# Side-chain swaps in a minibinder against an HS6-type ribosomal protein

The target was a ribosomal protein of the HS6 type (S12/L30/L7a) from Hathewaya, possibly a single domain of it. The site considered here combined lysine-bearing helices with neighbouring loops and a small piece of strand.

Target sequence: MCLIKLSIINPGGIVMFKKDSKKIIGVKQSIKALKNLESLSYVQVYVARDAAEKVIKPLLELAQNNTLDVIYIPTMQELGEICNIDVGAAAALILENNIIDL

The starting binder was an 89-residue design with four helices: DEDNFDGLSDAGLLRRMVSLGKKFLRKFQAGEATDADKERLMRSFRRIIKKASPEIKPLLMGFYDLARGADSPEEAAETVASFEADANQ

Backbone model:
């Protein structure tokens, strides 16, 4: 279970979520979700900058083909921490509208 | 001992990860792998990654990420093959 941070009232600012967002963790699972979801309007794509190109490239191509913005996180360790897992993550999807406007 | 990762170089850790993946893959292709088998594999991978130097951790974490998401023998085989080439360098 992931937490949603309720702190998005800042004008023009972007605040990382730590509240109960639904997450899909990992490149292959993210690809599968993007291909099977009925709507992508509530999907945010996160990718780690230090992930190997061969690992993330298929997801990036799919995101581009669906005109999705990609949010880059500096390291796989940091993305893993956002996803509340011990090891790193190369990519993740965060699903659902946050309670407070992004 | 296959569960002992002490003293392995970064290259040794990658090779061990590939070797463990190949053993699981044989069971998976035979239809004999259980959820517990995969959980044990993922725990071993996490232990290997924790011993790795910062230089190779992103590669091993990428392998872990793809392996965790491989739900079919075909996906698992593709993942192992991709990283076996790196292990042989």
């Amino acid at each position: 279970m992931c937490l949603i941070k309720l702190s998005i009232i800042n004008p023009g600012g972007i605040v990382m979520f730590k509240k109960d967002s639904k997450k899909i963790i990992g490149v292959k699972q993210s690809i599968k979700a993007l291909k099977n979801l009925e709507s992508l309007s509530y999907v945010q794509v996160y990718v780690a900058r230090d992930a190997a190109e061969k690992v993330i490239k298929p997801l990036l191509e799919l995101a581009q083909n669906n005109t999705l913005d990609v949010i880059y996180i500096p390291t796989m360790q940091e993305l893993g921490e956002i996803c509340n897992i011990d090891v790193g993550a190369a990519a993740a999807l965060i699903l659902e509208n946050n309670i407070i406007d992004l | 001992d296959e569960d002992n990762f002490d003293g392995l170089s970064d290259a040794g850790l990658l090779r061990r990860m590939v070797s463990l993946g190949k053993k699981f893959l044989r069971k998976f292709q035979a239809g004999e792998a259980t959820d517990a088998d995969k959980e044990r594999l993922m725990r071993s991978f996490r232990r290997i990654i924790k011993k790795a130097s910062p230089e190779i951790k992103p590669l091993l974490m990428g392998f872990y990420d793809l392996a965790r998401g491989a739900d079919s023998p075909e996906e698992a085989a593709e993942t192992v093959a991709s990283f076996e080439a790196d292990a042989n360098q």

All structures and outcomes were computed, so each change in binding is a prediction rather than a measurement. Every mutant was made from the best design so far and compared with it.

## The binder's helical core

The first mutant, S44L in helix 2, reduced predicted binding. Leucine replaced a small hydroxyl side chain with a greasy one, but neither the start nor the mutant had a reliable placement on the target, so no contact could explain the loss.

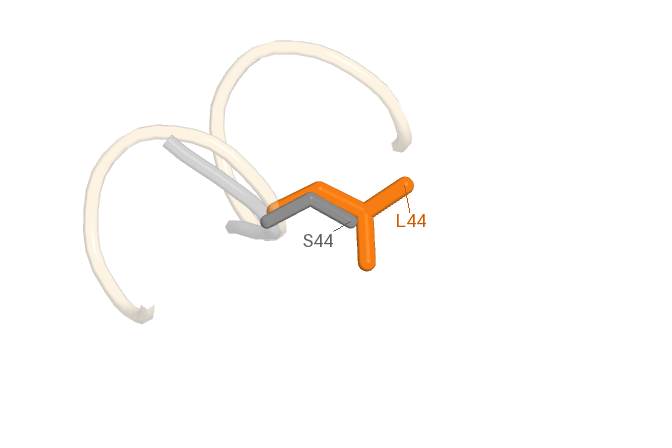
The S44L swap, with no target residue near enough to draw; in the close-ups, old side chains are gray, new ones orange and target residues blue. In every panel, a dashed line is a polar contact in that particular model; a bond that most other predictions lack is treated as absent in the text.

With A67S, in helix 3, predicted binding was weaker. Serine generally suits a helix less well than alanine, which may have mattered, but the binding geometry remained uncertain.

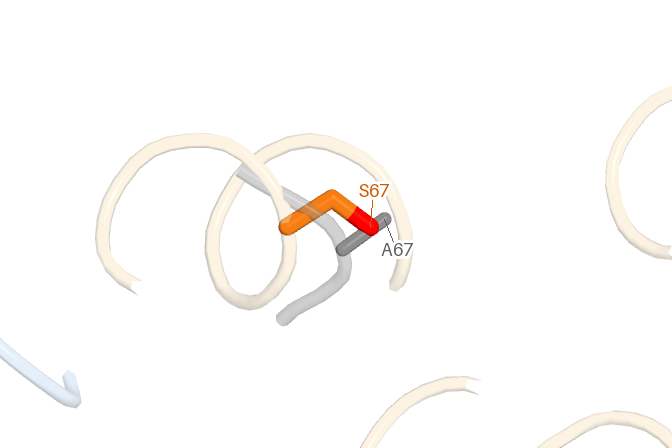
The A67S swap, with no target residue in range.

The combination of R46Q, G69E and T79Y, across helices 2 to 4, gave a predicted loss. It removed a positive charge, added a negative one and introduced an aromatic ring without settling the binder in place. The starting sequence was retained.

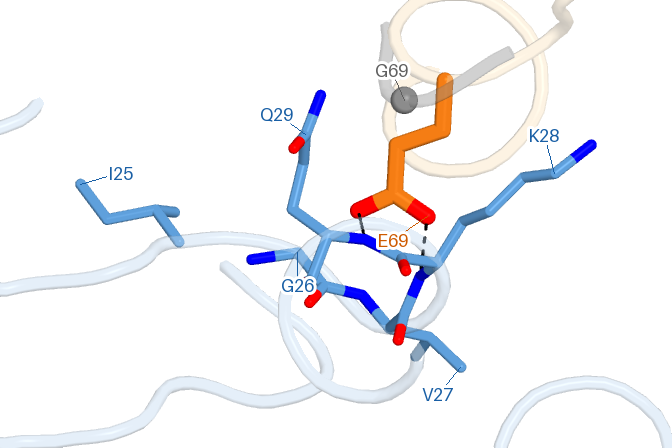
G69E beside target residues Ile25 to Gln29.

A mutant carrying N4D, R46K, R68S and A76M was predicted to bind much more tightly and became the best design so far. The binder now had a well-defined position. Its Lys46, in helix 2, formed a salt bridge with target Asp86 and lay against target Val87, a pairing suited to lysine's charged tip and hydrocarbon stem. Binder Ser68 in helix 3 only grazed target Gln29, while binder Asp4 and Met76 made no lasting contact. No single swap could be credited.

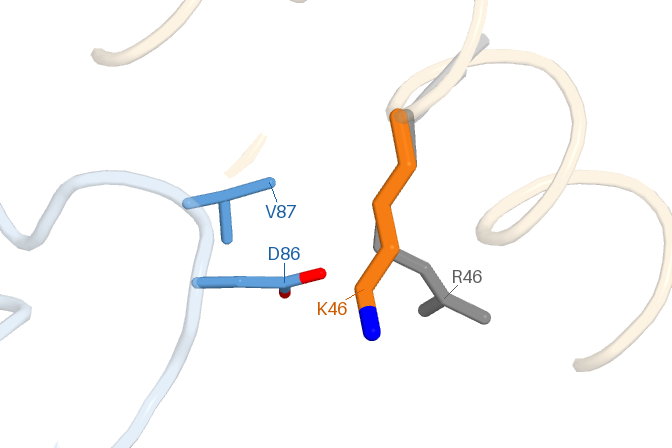
R46K with target Asp86 and Val87.

## Helices 2 to 4 and the target's charged residues

When K50L, Y64G, D71E and D86L were introduced together, predicted binding fell sharply. Binder Lys50 had paired with target Asp86, binder Asp86 with target Lys54, and binder Asp71 with target Lys32, while binder Tyr64 had rested on target Val87. The swaps neutralized two salt-bridge partners, lengthened a third and removed the ring. The complex lost its defined arrangement, though the share of each swap was unknown.

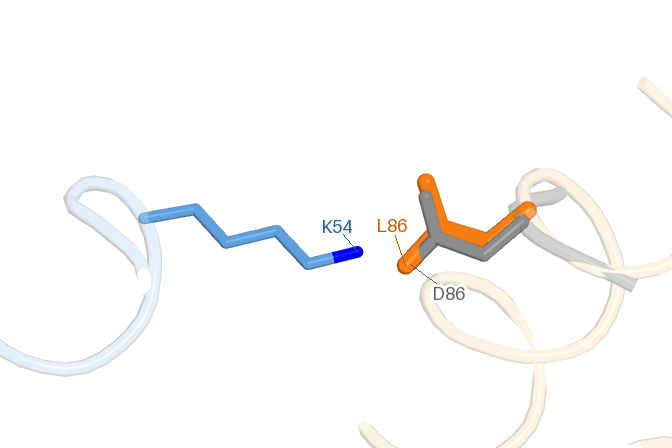
Binder D86L near target Lys54, overlaid on the earlier design's pose.

M61H, E75Q and S82E together made the modelled interaction much weaker. Binder Met61 in helix 3 had packed against target Met76. In helix 4, Glu75 had formed a salt bridge with target Lys32, and Ser82 had made hydrogen bonds to target Lys54, one involving backbone. A more polar residue at 61, a lost charge at 75 or extra bulk at 82 could each explain why no reliable placement remained.

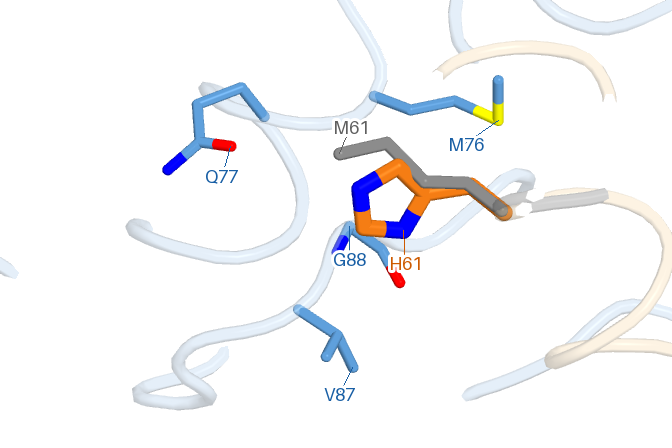
M61H with target Met76, Gln77, Val87 and Gly88, overlaid on the earlier pose.

On its own, S82N produced a large predicted loss. Asparagine can also form hydrogen bonds, yet it did not hold the binder in position as serine had. The fit against target Lys54 probably required a short side chain, which would also have counted against glutamate.

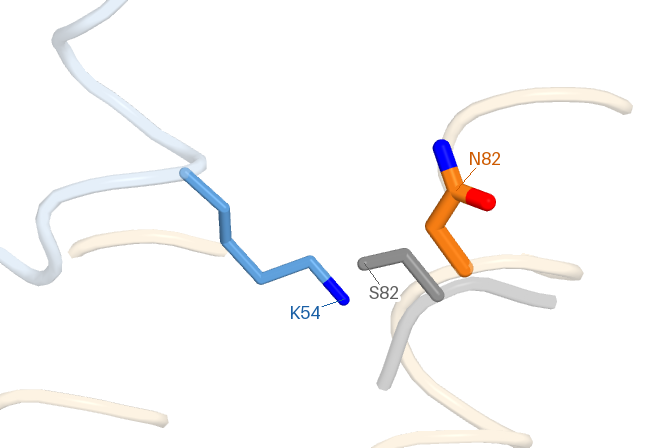
S82N beside target Lys54.

Predicted binding was greatly reduced by P58Y, G69H and D71Q. Binder Pro58 had packed against target Asp50, while the backbone hydrogen bond of Gly69 and the salt bridge of Asp71 had both engaged target Lys32. The mutant could not be placed with confidence, plausibly because two bulky rings entered close contacts as an acid was removed.

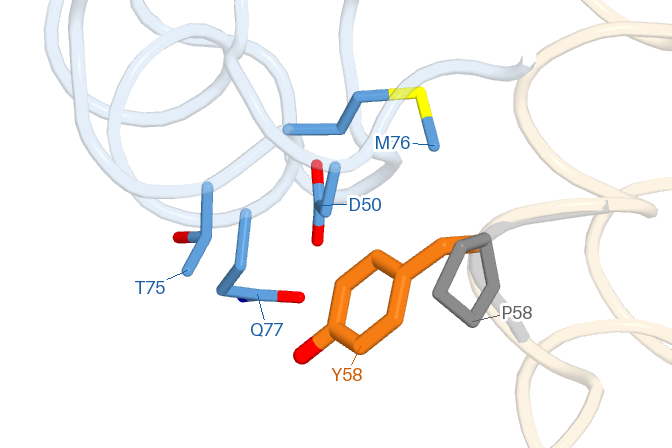
P58Y with target Asp50, Thr75, Met76 and Gln77, overlaid on the earlier pose.

## The binder's loops and helical faces

The charge reversal E55K, in the loop before helix 3, improved predicted binding and was carried forward. Neither side chain touched the target consistently, so the contacts did not explain the gain. A longer-range electrostatic effect was one possibility.

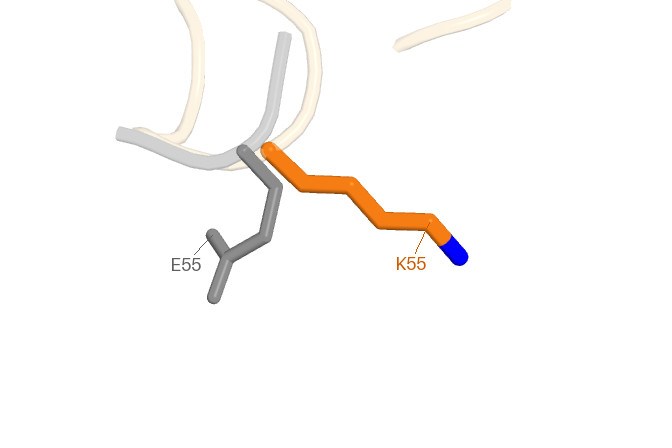
The E55K swap, with no target residue close enough to show.

The mutant with K46L, P58L, D65E and S82K was predicted to bind far more weakly. Binder Asp65, in helix 3, had nestled against target Gly26 and Ala90 and hydrogen-bonded to the backbone of target Val27 and Ala90. Glutamate kept the charge but may have reached too far. In addition, Leu46 could not pair with target Asp86, Lys82 put a long positive side chain near target Lys54, and Leu58 replaced a proline that had only brushed the target. No dependable binding geometry survived.

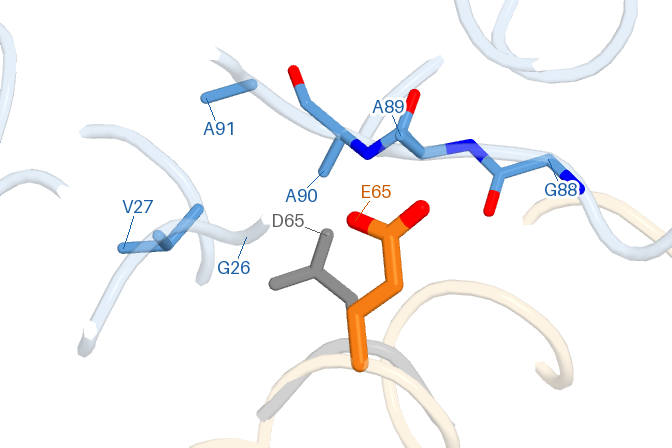
D65E with target Gly26, Val27 and Gly88 to Ala91, overlaid on the earlier pose.

At the binder's N terminus, D1N gave weaker predicted binding. Neither residue made a persistent target contact, leaving the loss unexplained.

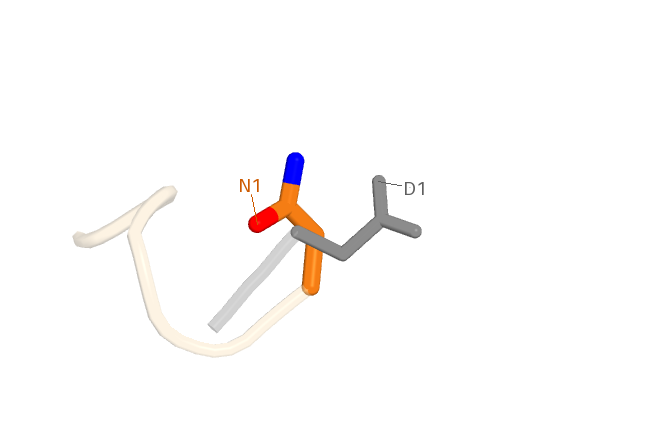
The D1N swap, with no target residue nearby.

G69Y, near the end of helix 3, greatly weakened the modelled interaction. Glycine had let the binder's backbone hydrogen-bond to target Lys32, whereas the tyrosine mutant had no clear placement. Such a close approach probably left little room for a side chain, consistent with the earlier mutants containing glutamate or histidine here.

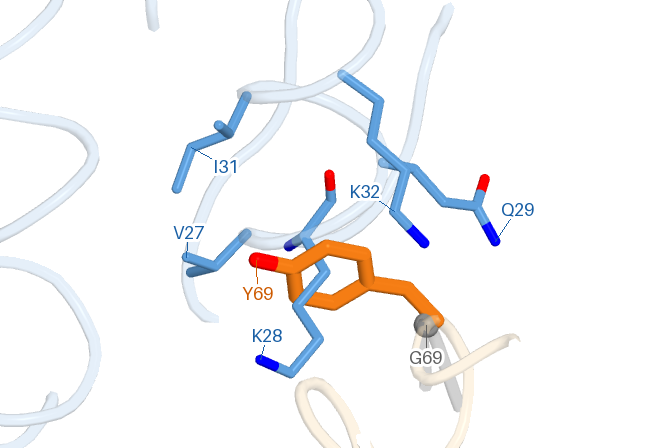
G69Y with target Val27, Lys28, Gln29, Ile31 and Lys32, overlaid on the earlier pose.

A large predicted loss followed F83L in helix 4. Phenylalanine had packed against target Lys54, and with leucine the binder's position became uncertain. Hydrophobicity alone was evidently insufficient: the broad ring may have covered the lysine's stem better or supported the binder's own fold.

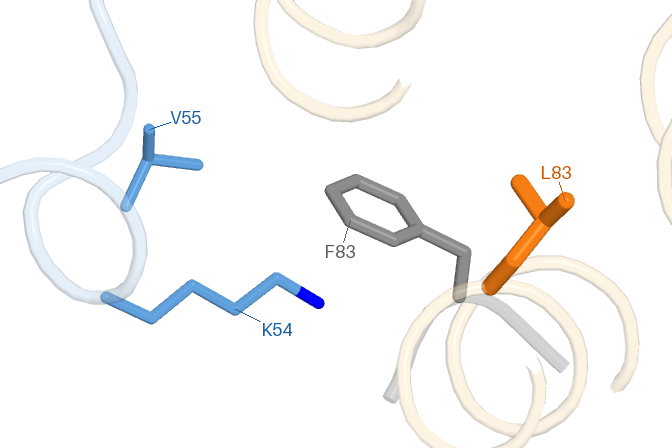
F83L with target Lys54 and Val55, overlaid on the earlier pose.

With D65N, predicted binding was much weaker. Asparagine nearly matches aspartate in size, yet the defined complex was lost. A carboxylate can accept hydrogen bonds from backbone NH groups through both oxygens, and the amide trades one of these for a donor. Together with the glutamate mutant, this suggested that the backbone at target Val27 and Ala90 called for both the charge and the short reach of aspartate.

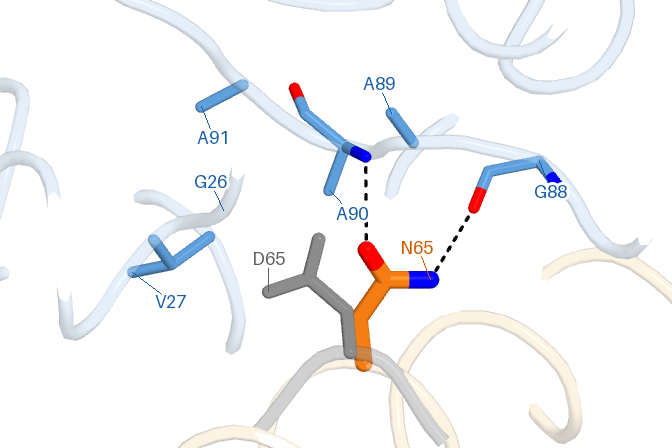
D65N with target Gly26, Val27 and Gly88 to Ala91.

## The surface around target Lys28 and Gln29

S19R, Q29E and T79I yielded a predicted gain, and all three were kept. Binder positions 19 and 29, in helix 1, had no steady contact before or after. In helix 4, Thr79 had only skimmed target Lys28, whereas Ile79 packed against it, as suits a nonpolar side chain beside a lysine stem. Binder Glu75 also gained a salt bridge to Lys28, while binder Ala70 stopped packing there. This rearrangement was a plausible source of the gain, although T79I was not tested alone.

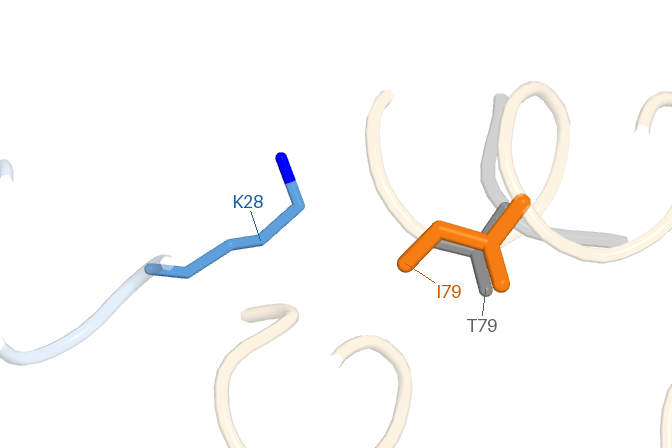
T79I beside target Lys28.

Three swaps in helix 3, P58A, M61V and S68A, strongly reduced predicted binding. The binder stayed in place, but Ala58 only grazed target Asp50 and its neighbours, where proline had packed. Val61 still met target Met76, with Gly88 replacing Gln77 as its other partner. Ala68 could not make serine's hydrogen bond to target Gln29, and the bridge from binder Glu75 to target Lys28 disappeared. Several small losses may have added up.

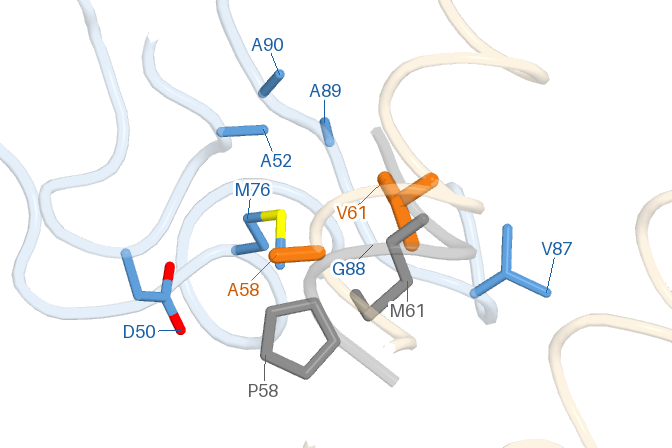
M61V and P58A with target Asp50, Ala52, Met76 and Val87 to Ala90.

The modelled interaction became far weaker with S68R, A70D and E75D. Binder Arg68 made only glancing contact with target Ile25 and Gln29, losing serine's hydrogen bond. Asp70, like alanine, hardly reached target Lys28. Asp75 kept its charge but lost the salt bridges to target Lys28 and Lys32, probably because it was too short. Elsewhere, binder Lys50 no longer bridged to target Asp86.

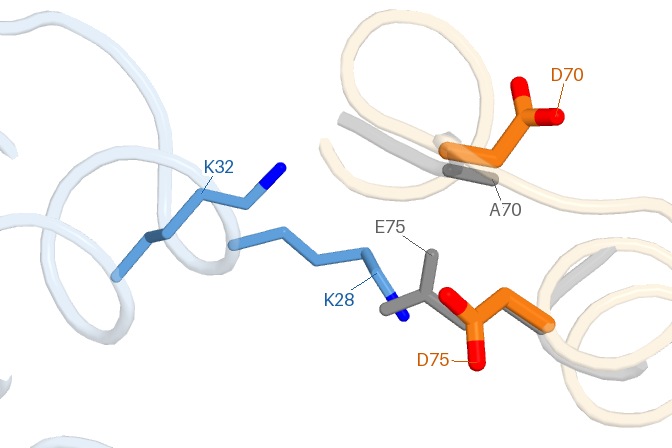
E75D and A70D with target Lys28 and Lys32.

Combining Y64D, S68A, E75R and F83L led to a large predicted loss. The swaps removed the binder's rings from target Val87 and Lys54, deleted the hydroxyl that bonded to target Gln29, and put a positive charge beside target Lys28 and Lys32. The binder had no reliable placement, but F83L alone had already had that effect, so the other swaps could not be judged separately.

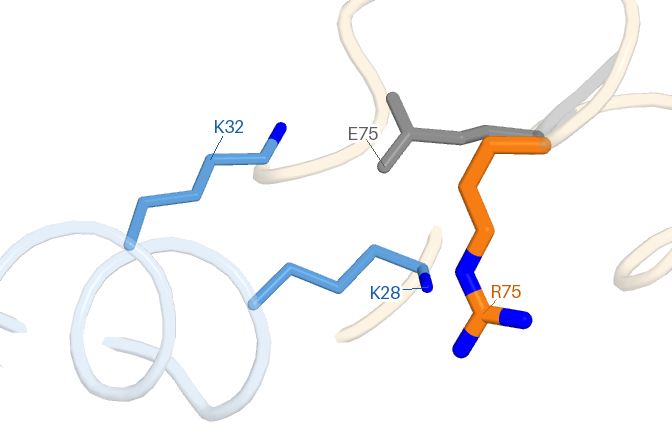
E75R with target Lys28 and Lys32, overlaid on the earlier pose.

## What the target asks of a binder

The best design overall carried N4D, S19R, Q29E, R46K, E55K, R68S, A76M and T79I. It had a confidently modelled interface and was predicted to bind much more tightly than the start.

Final sequence: DEDDFDGLSDAGLLRRMVRLGKKFLRKFEAGEATDADKERLMRSFKRIIKKASPKIKPLLMGFYDLASGADSPEEMAEIVASFEADANQ

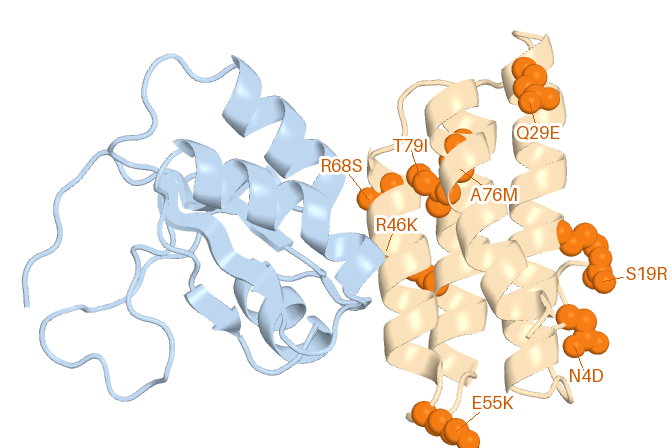
The final complex, with the target pale blue, the binder pale orange and the side chains that differ from the start as orange spheres.

The predictions favored four binder residues most clearly, since a single swap at each caused a large loss. These were Asp65 against the backbone of target Val27 and Ala90, Gly69 beside target Lys32, and small, polar Ser82 and aromatic Phe83 at target Lys54.

Support for the remaining positions came from contacts and combined swaps. The predictions favored acids facing the target's lysines, with binder Asp71 at Lys32, the longer Glu75 at Lys28 and Lys32, and binder Asp86 at Lys54. Binder Lys46 and Lys50 answered target Asp86, and binder Ser68 offered a hydroxyl to target Gln29. Packing came from binder Ile49 and Tyr64 on target Val87, Pro58 on target Asp50, Met61 on target Met76 and Gln77, Ile79 on target Lys28, and Leu66 on target Val27, Lys28 and Val55.

The predictions argued against added bulk at binder positions 69 and 82, a neutral amide at 65 and leucine in place of the ring at 83. Less certainly, they also disfavored neutralizing the salt-bridge partners, or shortening or reversing the charged side chain at 75.